# Substitutions in a nanobody against a MarR family regulator

The target is a MarR family transcriptional regulator from Thioalkalivibrio, or possibly one domain of it. The site considered here spans helices, strands and loops.

Target sequence: MPEATTQPEPLKTLPEETRLQALRLLAENPELTQRELADELGISLGATNYVLRALIDQGWVKAENFRKSHRKRAYLYLLTPAGLAEKLRVTRAFLALKQAKYRAIEQEIETLRRELREETGA

Starting nanobody (VHH): EVQLVESGGGLVQAGDSLRLSCTASGRTTDNASVAWFRQAPGKEREFVSVIRLFVDDTDYADSVRGRFSISADSAKNTVYLQMNSLKPEDTAVYYCAVRDTFDDDEDFTEDTADHWGQGTQVTVSS

The two are predicted to dock like this:
């Protein structure tokens, strides 16, 4: 059977990092427009639309009319209680990851120190 | 590709009602905005109404406010324009247009539309 076409590597870690960045930005400033959010995330307006829609569909963010005018609407993008919980969960996960990396670095430093003692203690 | 098909146009008397439909074939995003524009003979195409699906928000040109109502049926990929108390000045070809991306800082204008329908004729006799 012909081999299936290899797909590009999944961007699994990028969606979670983008999710956290978006949640943090909106928690700090719910008045951000999508264009401003796109600028902060470093992605296109279309990609920002997708990210924000995903957060709303998950029930983590809601859009509310902030102010009504005859010509322009202003919107707030507010974290829901579930969104705050998700922001906390991901923050804790990143902290645990950093702590694990720190411990791994400590172990490598000790290995290098031992190697130097062995090579110079001779 | 997205294709838009308008329907529901026709010839009616002043004071009558009509309901226009705009049905999308192909996939539009849940972030889309859908607007109606119209063009009377010898005139420029003008904005009539918009529904912004991302935020579930609607707006209308002053000339139709209070008489026209825009709504959506997401299950059918269809947007409706209910036109009540029609006047001869409402005579035009009505076009639906889609903008795939919601921009909360920019109005939906003729220049910002991504896709256009072919139009449906509405004629209102006096």
């Amino acid at each position: 059977m012909p081999e299936a076409t290899t797909q590009p590597e999944p961007l699994k870690t990028l969606p979670e990092e983008t999710r956290l960045q978006a949640l943090r930005l909106l928690a700090e400033n719910p008045e951000l427009t999508q264009r401003e959010l796109a600028d902060e995330l470093g992605i296109s307006l279309g990609a920002t639309n997708y990210v924000l829609r995903a957060l709303i569909d998950q029930g983590w963010v809601k859009a509310e009319n902030f102010r009504k005018s005859h010509r322009k609407r202003a919107y707030l993008y507010l974290l829901t209680p579930a969104g705050l919980a998700e922001k906390l969960r991901v923050t804790r996960a990143f902290l645990a990851l950093k702590q694990a990396k720190y411990r791994a670095i400590e172990q490598e430093i000790e290995t290098l120190r031992r190697e130097l003692r062995e090579e110079t203690g001779a | 590709e997205v294709q838009l098909v308008e329907s529901g146009g026709g010839l009616v008397q002043a004071g009558d009602s009509l309901r226009l439909s705009c049905t999308a074939s192909g996939r539009t995003t849940d972030n889309a905005s859908v607007a109606w524009f119209r063009q009377a003979p010898g005139k420029e195409r003008e904005f009539v109404s918009v529904i912004r699906l991302f935020v579930d928000d609607t707006d209308y040109a002053d000339s139709v406010r209070g008489r026209f109502s825009i709504s959506a049926d997401s299950a059918k990929n269809t947007v409706y324009l209910q036109m009540n108390s029609l006047k001869p000045e409402d005579t035009a070809v009505y076009y639906c247009a889609v903008r795939d991306t919601f921009d909360d800082d920019e109005d939906f204008t003729e220049d910002t539309a991504d896709h256009w329908g072919q139009g449906t004729q509405v004629t209102v006799s006096s």

Every structure and outcome here is a model's prediction, not an experimental measurement. Residues are numbered sequentially along each chain, not by an antibody scheme. Each variant is made from, and compared with, the parent sequence, meaning the best design so far.

## D105I

If you try D105I in the binder, what outcome for binding do you anticipate?

Result: A predicted decline, so Asp105 stays. The substitution trades a CDR3 carboxylate for a branched hydrocarbon. Neither design is placed reliably on the target, so contacts cannot explain the loss.

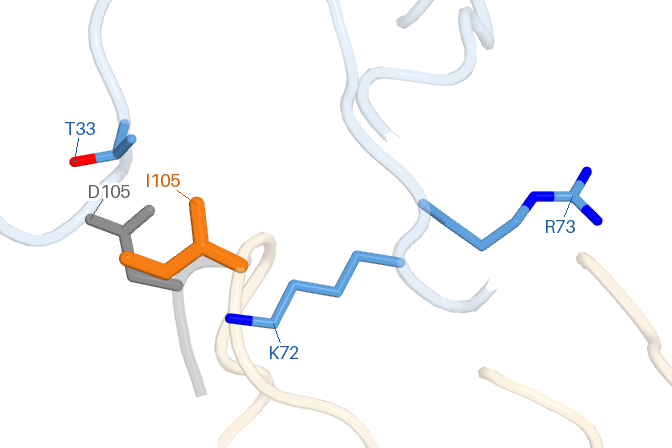
D105I is shown with target Thr33, Lys72 and Arg73, with the old side chain gray, the new one orange and target residues blue. Dashes in these pictures mark polar contacts in a single prediction; the text goes by what most predictions agree on, which may be fewer bonds.

## N31G/F102L

Is N31G/F102L predicted to improve, impair or maintain binding?

Result: It is predicted to impair binding and is dropped. CDR1 loses an amide and gains flexibility, while CDR3 loses an aromatic ring. The binding geometry remains uncertain, and the two effects cannot be separated.

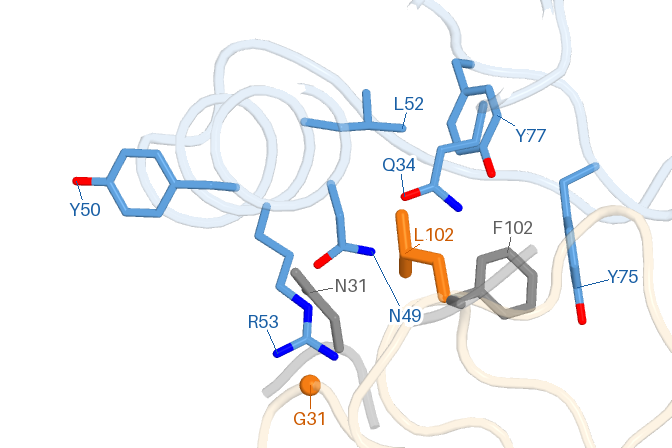
N31G/F102L is shown with target Gln34, Asn49, Tyr50, Arg53, Tyr75 and Tyr77.

## F102T

What happens to binding in the F102T variant?

Result: It is expected to go down, so Phe102 stays. Here the CDR3 ring alone gives way to a small polar side chain. This suggests that the ring is useful, though there is no dependable pose to show how.

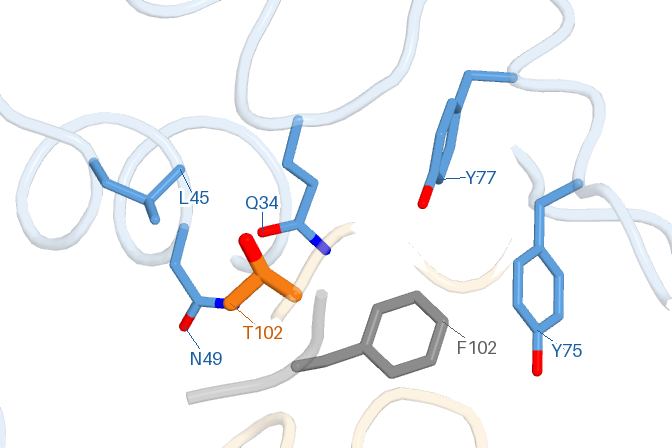
F102T is shown with target Gln34, Leu45, Asn49, Tyr75 and Tyr77.

## D57S

What would you expect from D57S in the binder?

Result: Weaker predicted binding, and the parent sequence stands. Serine shortens this CDR2 side chain and removes its charge. Either could matter, but neither complex is modelled well enough to tell.

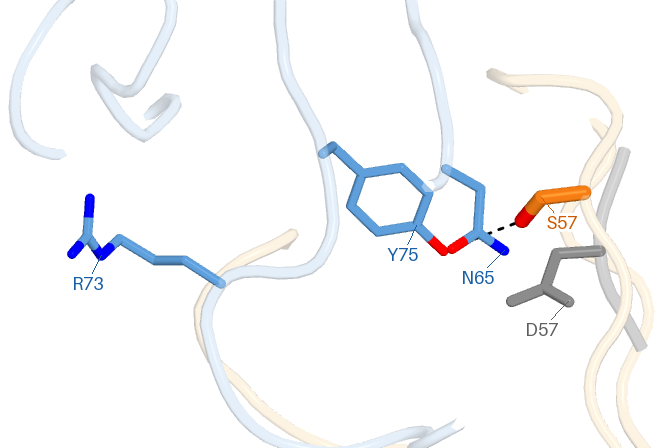
D57S is shown with target Asn65, Arg73 and Tyr75.

## F102Y/D105T

By your estimate, does F102Y/D105T improve, impair or maintain predicted binding?

Result: It is expected to maintain binding and is not adopted. Contacts remain unresolved at both CDR3 positions. Tyrosine keeps the ring that leucine and threonine lack, which fits an aromatic preference at 102, although the two substitutions could also offset each other.

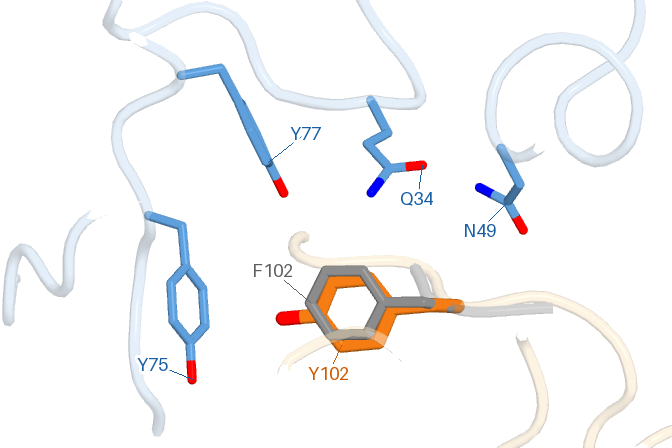
F102Y is shown with target Gln34, Asn49, Tyr75 and Tyr77.

## D104E

How does binding respond to D104E?

Result: It is predicted to go up, and this variant becomes the parent sequence. A well-defined pose now emerges. In CDR3, Glu104 rests against target Thr33, Gln34, Tyr75 and Tyr77, and hydrogen bonds to Tyr77 and the Gln34 backbone. Since the charge is unchanged, the extra methylene probably lets the carboxylate reach partners that aspartate cannot.

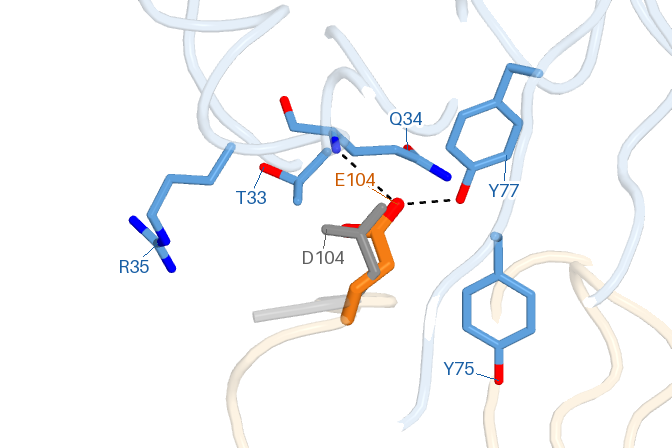
D104E is shown with target Thr33, Gln34, Arg35, Tyr75 and Tyr77.

## R27K

If you try R27K, what outcome do you anticipate?

Result: Essentially no predicted change, so Arg27 stays. Both side chains are positive, and neither makes a persistent target contact from this CDR1 position.

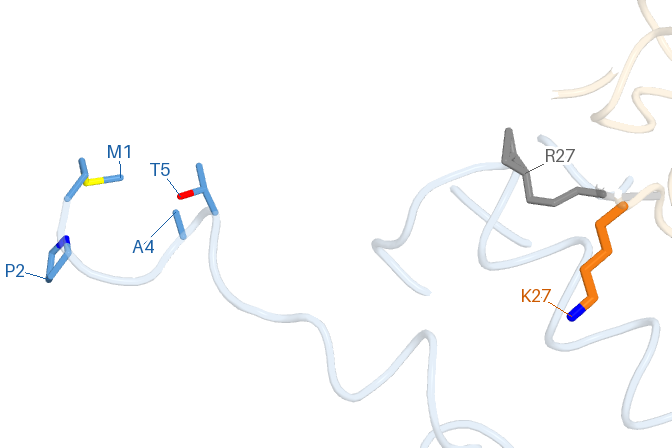
R27K is shown with target Met1, Pro2, Ala4 and Thr5.

## T28S/L53V

Do you expect T28S/L53V to improve, impair or maintain predicted binding?

Result: It is predicted to impair binding and is set aside. In the parent sequence, CDR1 Thr28 has no consistent target contact and CDR2 Leu53 only grazes target Arg53. With each a carbon smaller, the pose becomes uncertain. Such sparse contacts neither explain the loss nor single out its cause.

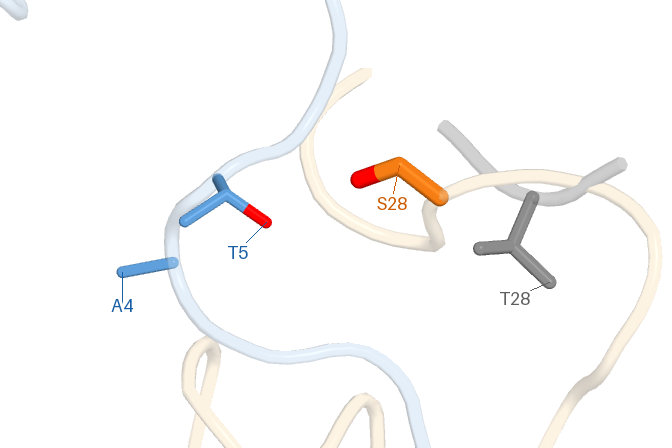
T28S is shown with target Ala4 and Thr5.

## T101S

What happens to binding in the T101S variant?

Result: It is expected to go down, so Thr101 is retained. This CDR3 threonine lies against Leu45 in a target helix, whereas the serine variant has no reliable pose. Serine keeps the hydroxyl but lacks the methyl, suggesting that a small hydrophobic contact matters here.

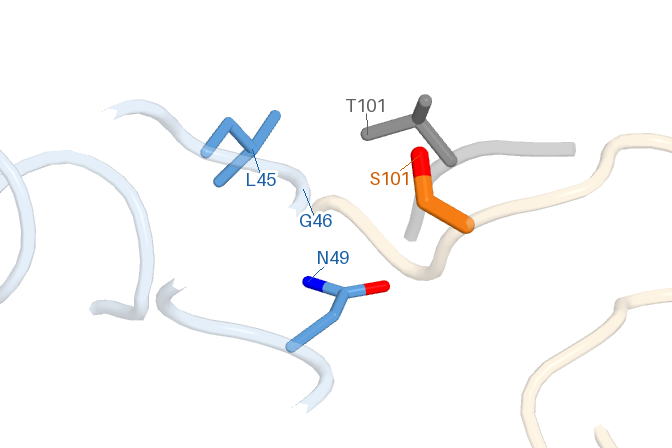
T101S is shown with target Leu45, Gly46 and Asn49.

## F54L

What outcome would you anticipate for F54L?

Result: A large predicted improvement, giving a new parent sequence. In CDR2, Phe54 contacts target Gln34, Asn49, Leu52, Arg53 and Ile56, and its backbone hydrogen bonds to Arg53. Leu54 keeps only the packing against Asn49, Leu52 and Arg53.

The gains appear elsewhere. The backbones of binder Asp30 and Leu53 now hydrogen bond to target Arg53, and binder Val55 meets target Ala63. The smaller side chain plausibly lets the neighbouring loops settle closer.

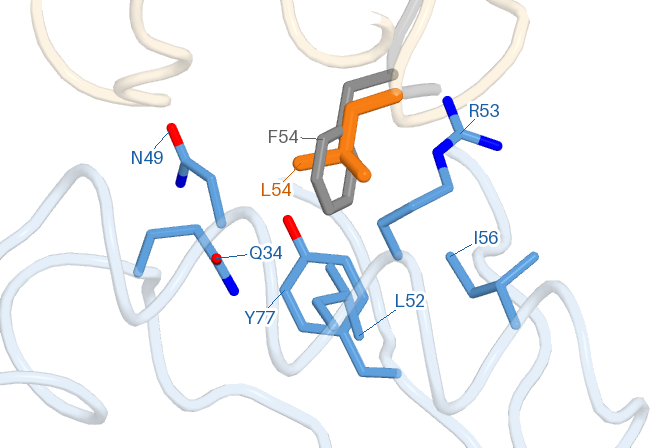
F54L is shown with target Gln34, Asn49, Leu52, Arg53, Ile56 and Tyr77.

## R52F

Is R52F expected to improve, impair or maintain binding?

Result: It is predicted to improve binding and joins the parent sequence. Arg52 in CDR2 lies against Arg73 of a target loop, bringing like charges together. Phe52 keeps the contact, presumably relieving the repulsion while offering a ring suited to packing against arginine.

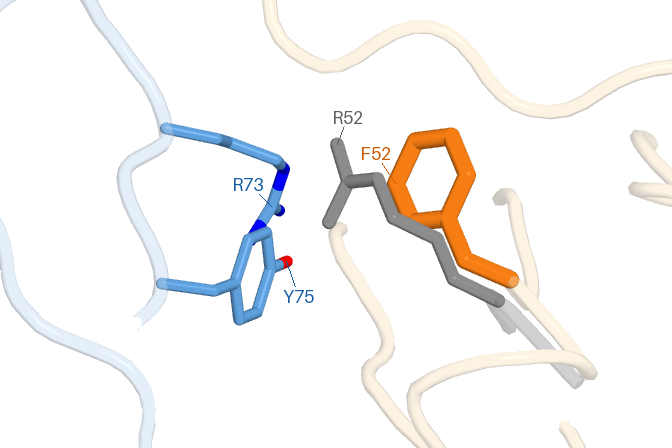
R52F is shown with target Arg73 and Tyr75.

## N31I/E104D

What happens to binding with N31I/E104D?

Result: It is predicted to fall sharply, and the parent sequence stands. Binder Asn31 contacts target Asn49 and hydrogen bonds to its backbone, whereas Ile31 merely brushes target Arg53. Binder Asp104 loses glutamate's hydrogen bonds to target Gln34 and Tyr77, and only skims Arg35, Lys72 and Arg73.

The pose shifts, separating binder Val55 from target Tyr77 and binder Asp57 from target Tyr75. Both substitutions remove hydrogen bonds, so neither can take the blame alone.

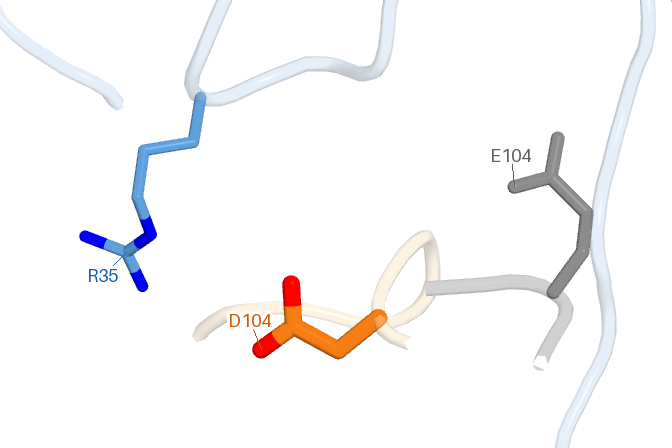
E104D is shown with target Arg35, with the old binder laid onto the new pose.

## D30R/A32Q

If you try D30R/A32Q, what do you expect?

Result: A predicted improvement, and both CDR1 substitutions enter the parent sequence. Asp30 has only marginal contact with target Arg53. Arg30 lies along that residue, hydrogen bonds to it through the binder backbone, and forms a salt bridge with target Asp57. These gains may outweigh having two positive charges close together. Binder position 32 makes no lasting contact before or after, but neither substitution is tested alone.

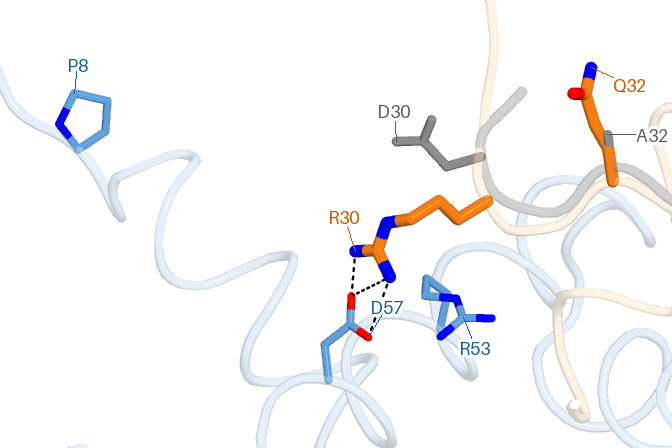
D30R/A32Q is shown with target Pro8, Arg53 and Asp57.

## E104P

Would you estimate that E104P improves, impairs or maintains predicted binding?

Result: It is expected to impair binding severely, so Glu104 stays. The glutamate sits among target Thr33, Gln34, Tyr75 and Tyr77, but with proline the binder has no dependable placement. Proline cannot reproduce the carboxylate's hydrogen bonds, and its ring may also distort CDR3.

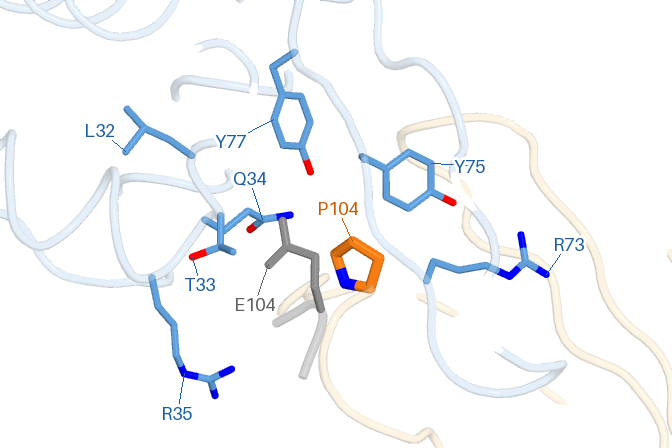
E104P is shown with target Thr33, Gln34, Arg35, Tyr75 and Tyr77.

## D59L

What happens to binding in the D59L variant?

Result: It is expected to stay put, and Asp59 is kept. Whether acidic or hydrophobic, this CDR2 residue hardly reaches target Arg73. Binder Asp103 and Glu104 gain backbone hydrogen bonds to that arginine, with no evident predicted benefit.

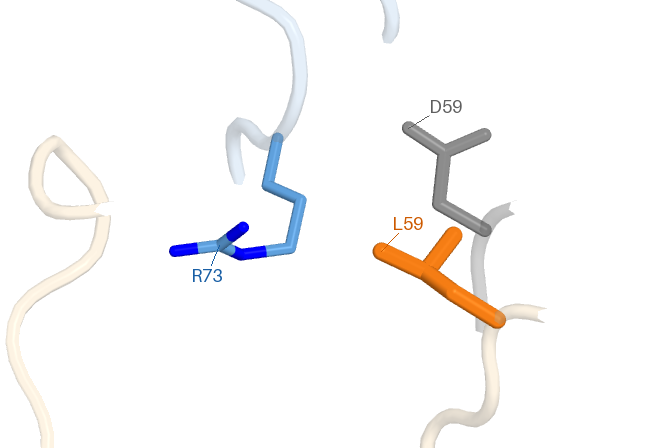
D59L is shown with target Arg73.

## D30R/A32Q/R52F/F54L/D104E

The best design overall carries these substitutions. It is predicted to bind far better than the starting nanobody, and its interface is modelled with confidence.

Final sequence: EVQLVESGGGLVQAGDSLRLSCTASGRTTRNQSVAWFRQAPGKEREFVSVIFLLVDDTDYADSVRGRFSISADSAKNTVYLQMNSLKPEDTAVYYCAVRDTFDEDEDFTEDTADHWGQGTQVTVSS

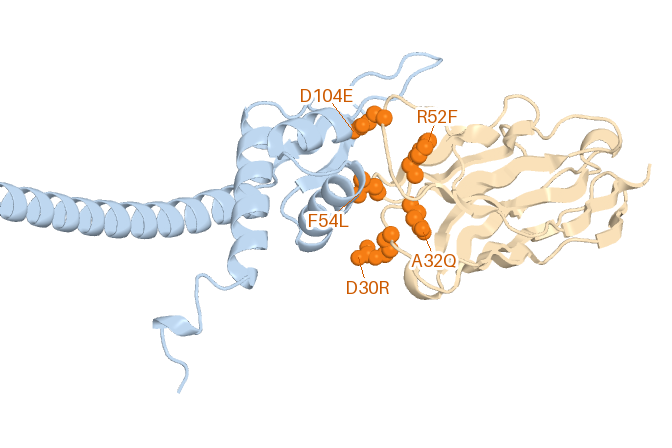
The whole final complex is shown with the target pale blue, the binder pale orange and side chains that differ from the start as orange spheres.

## What this target wants from a binder

In CDR3, the predictions favor glutamate at 104, long enough to hydrogen bond to target Tyr77 and the Gln34 backbone. They also favor threonine at 101, against target Leu45, and probably an aromatic ring at 102, against target Gln34 and Tyr75. Binder Asp103, never varied, forms a salt bridge with target Arg35.

In CDR2, they favor phenylalanine at 52 beside target Arg73, and a moderately sized leucine at 54 against target Asn49, Leu52 and Arg53. Aspartate suits binder position 57, where it pairs with target Lys68 and hydrogen bonds to Tyr75.

In CDR1, the favored design has Arg30 reaching target Asp57 and Asn31 against target Asn49, though the evidence comes from paired substitutions. The binder backbone at 30, 53 and 54 also hydrogen bonds to target Arg53, so loop placement appears to matter alongside side-chain chemistry.

The predictions argue against aspartate or proline at binder position 104, a bulky ring at 54, positive charge at 52, serine at 57 or 101, threonine at 102 and isoleucine at 105.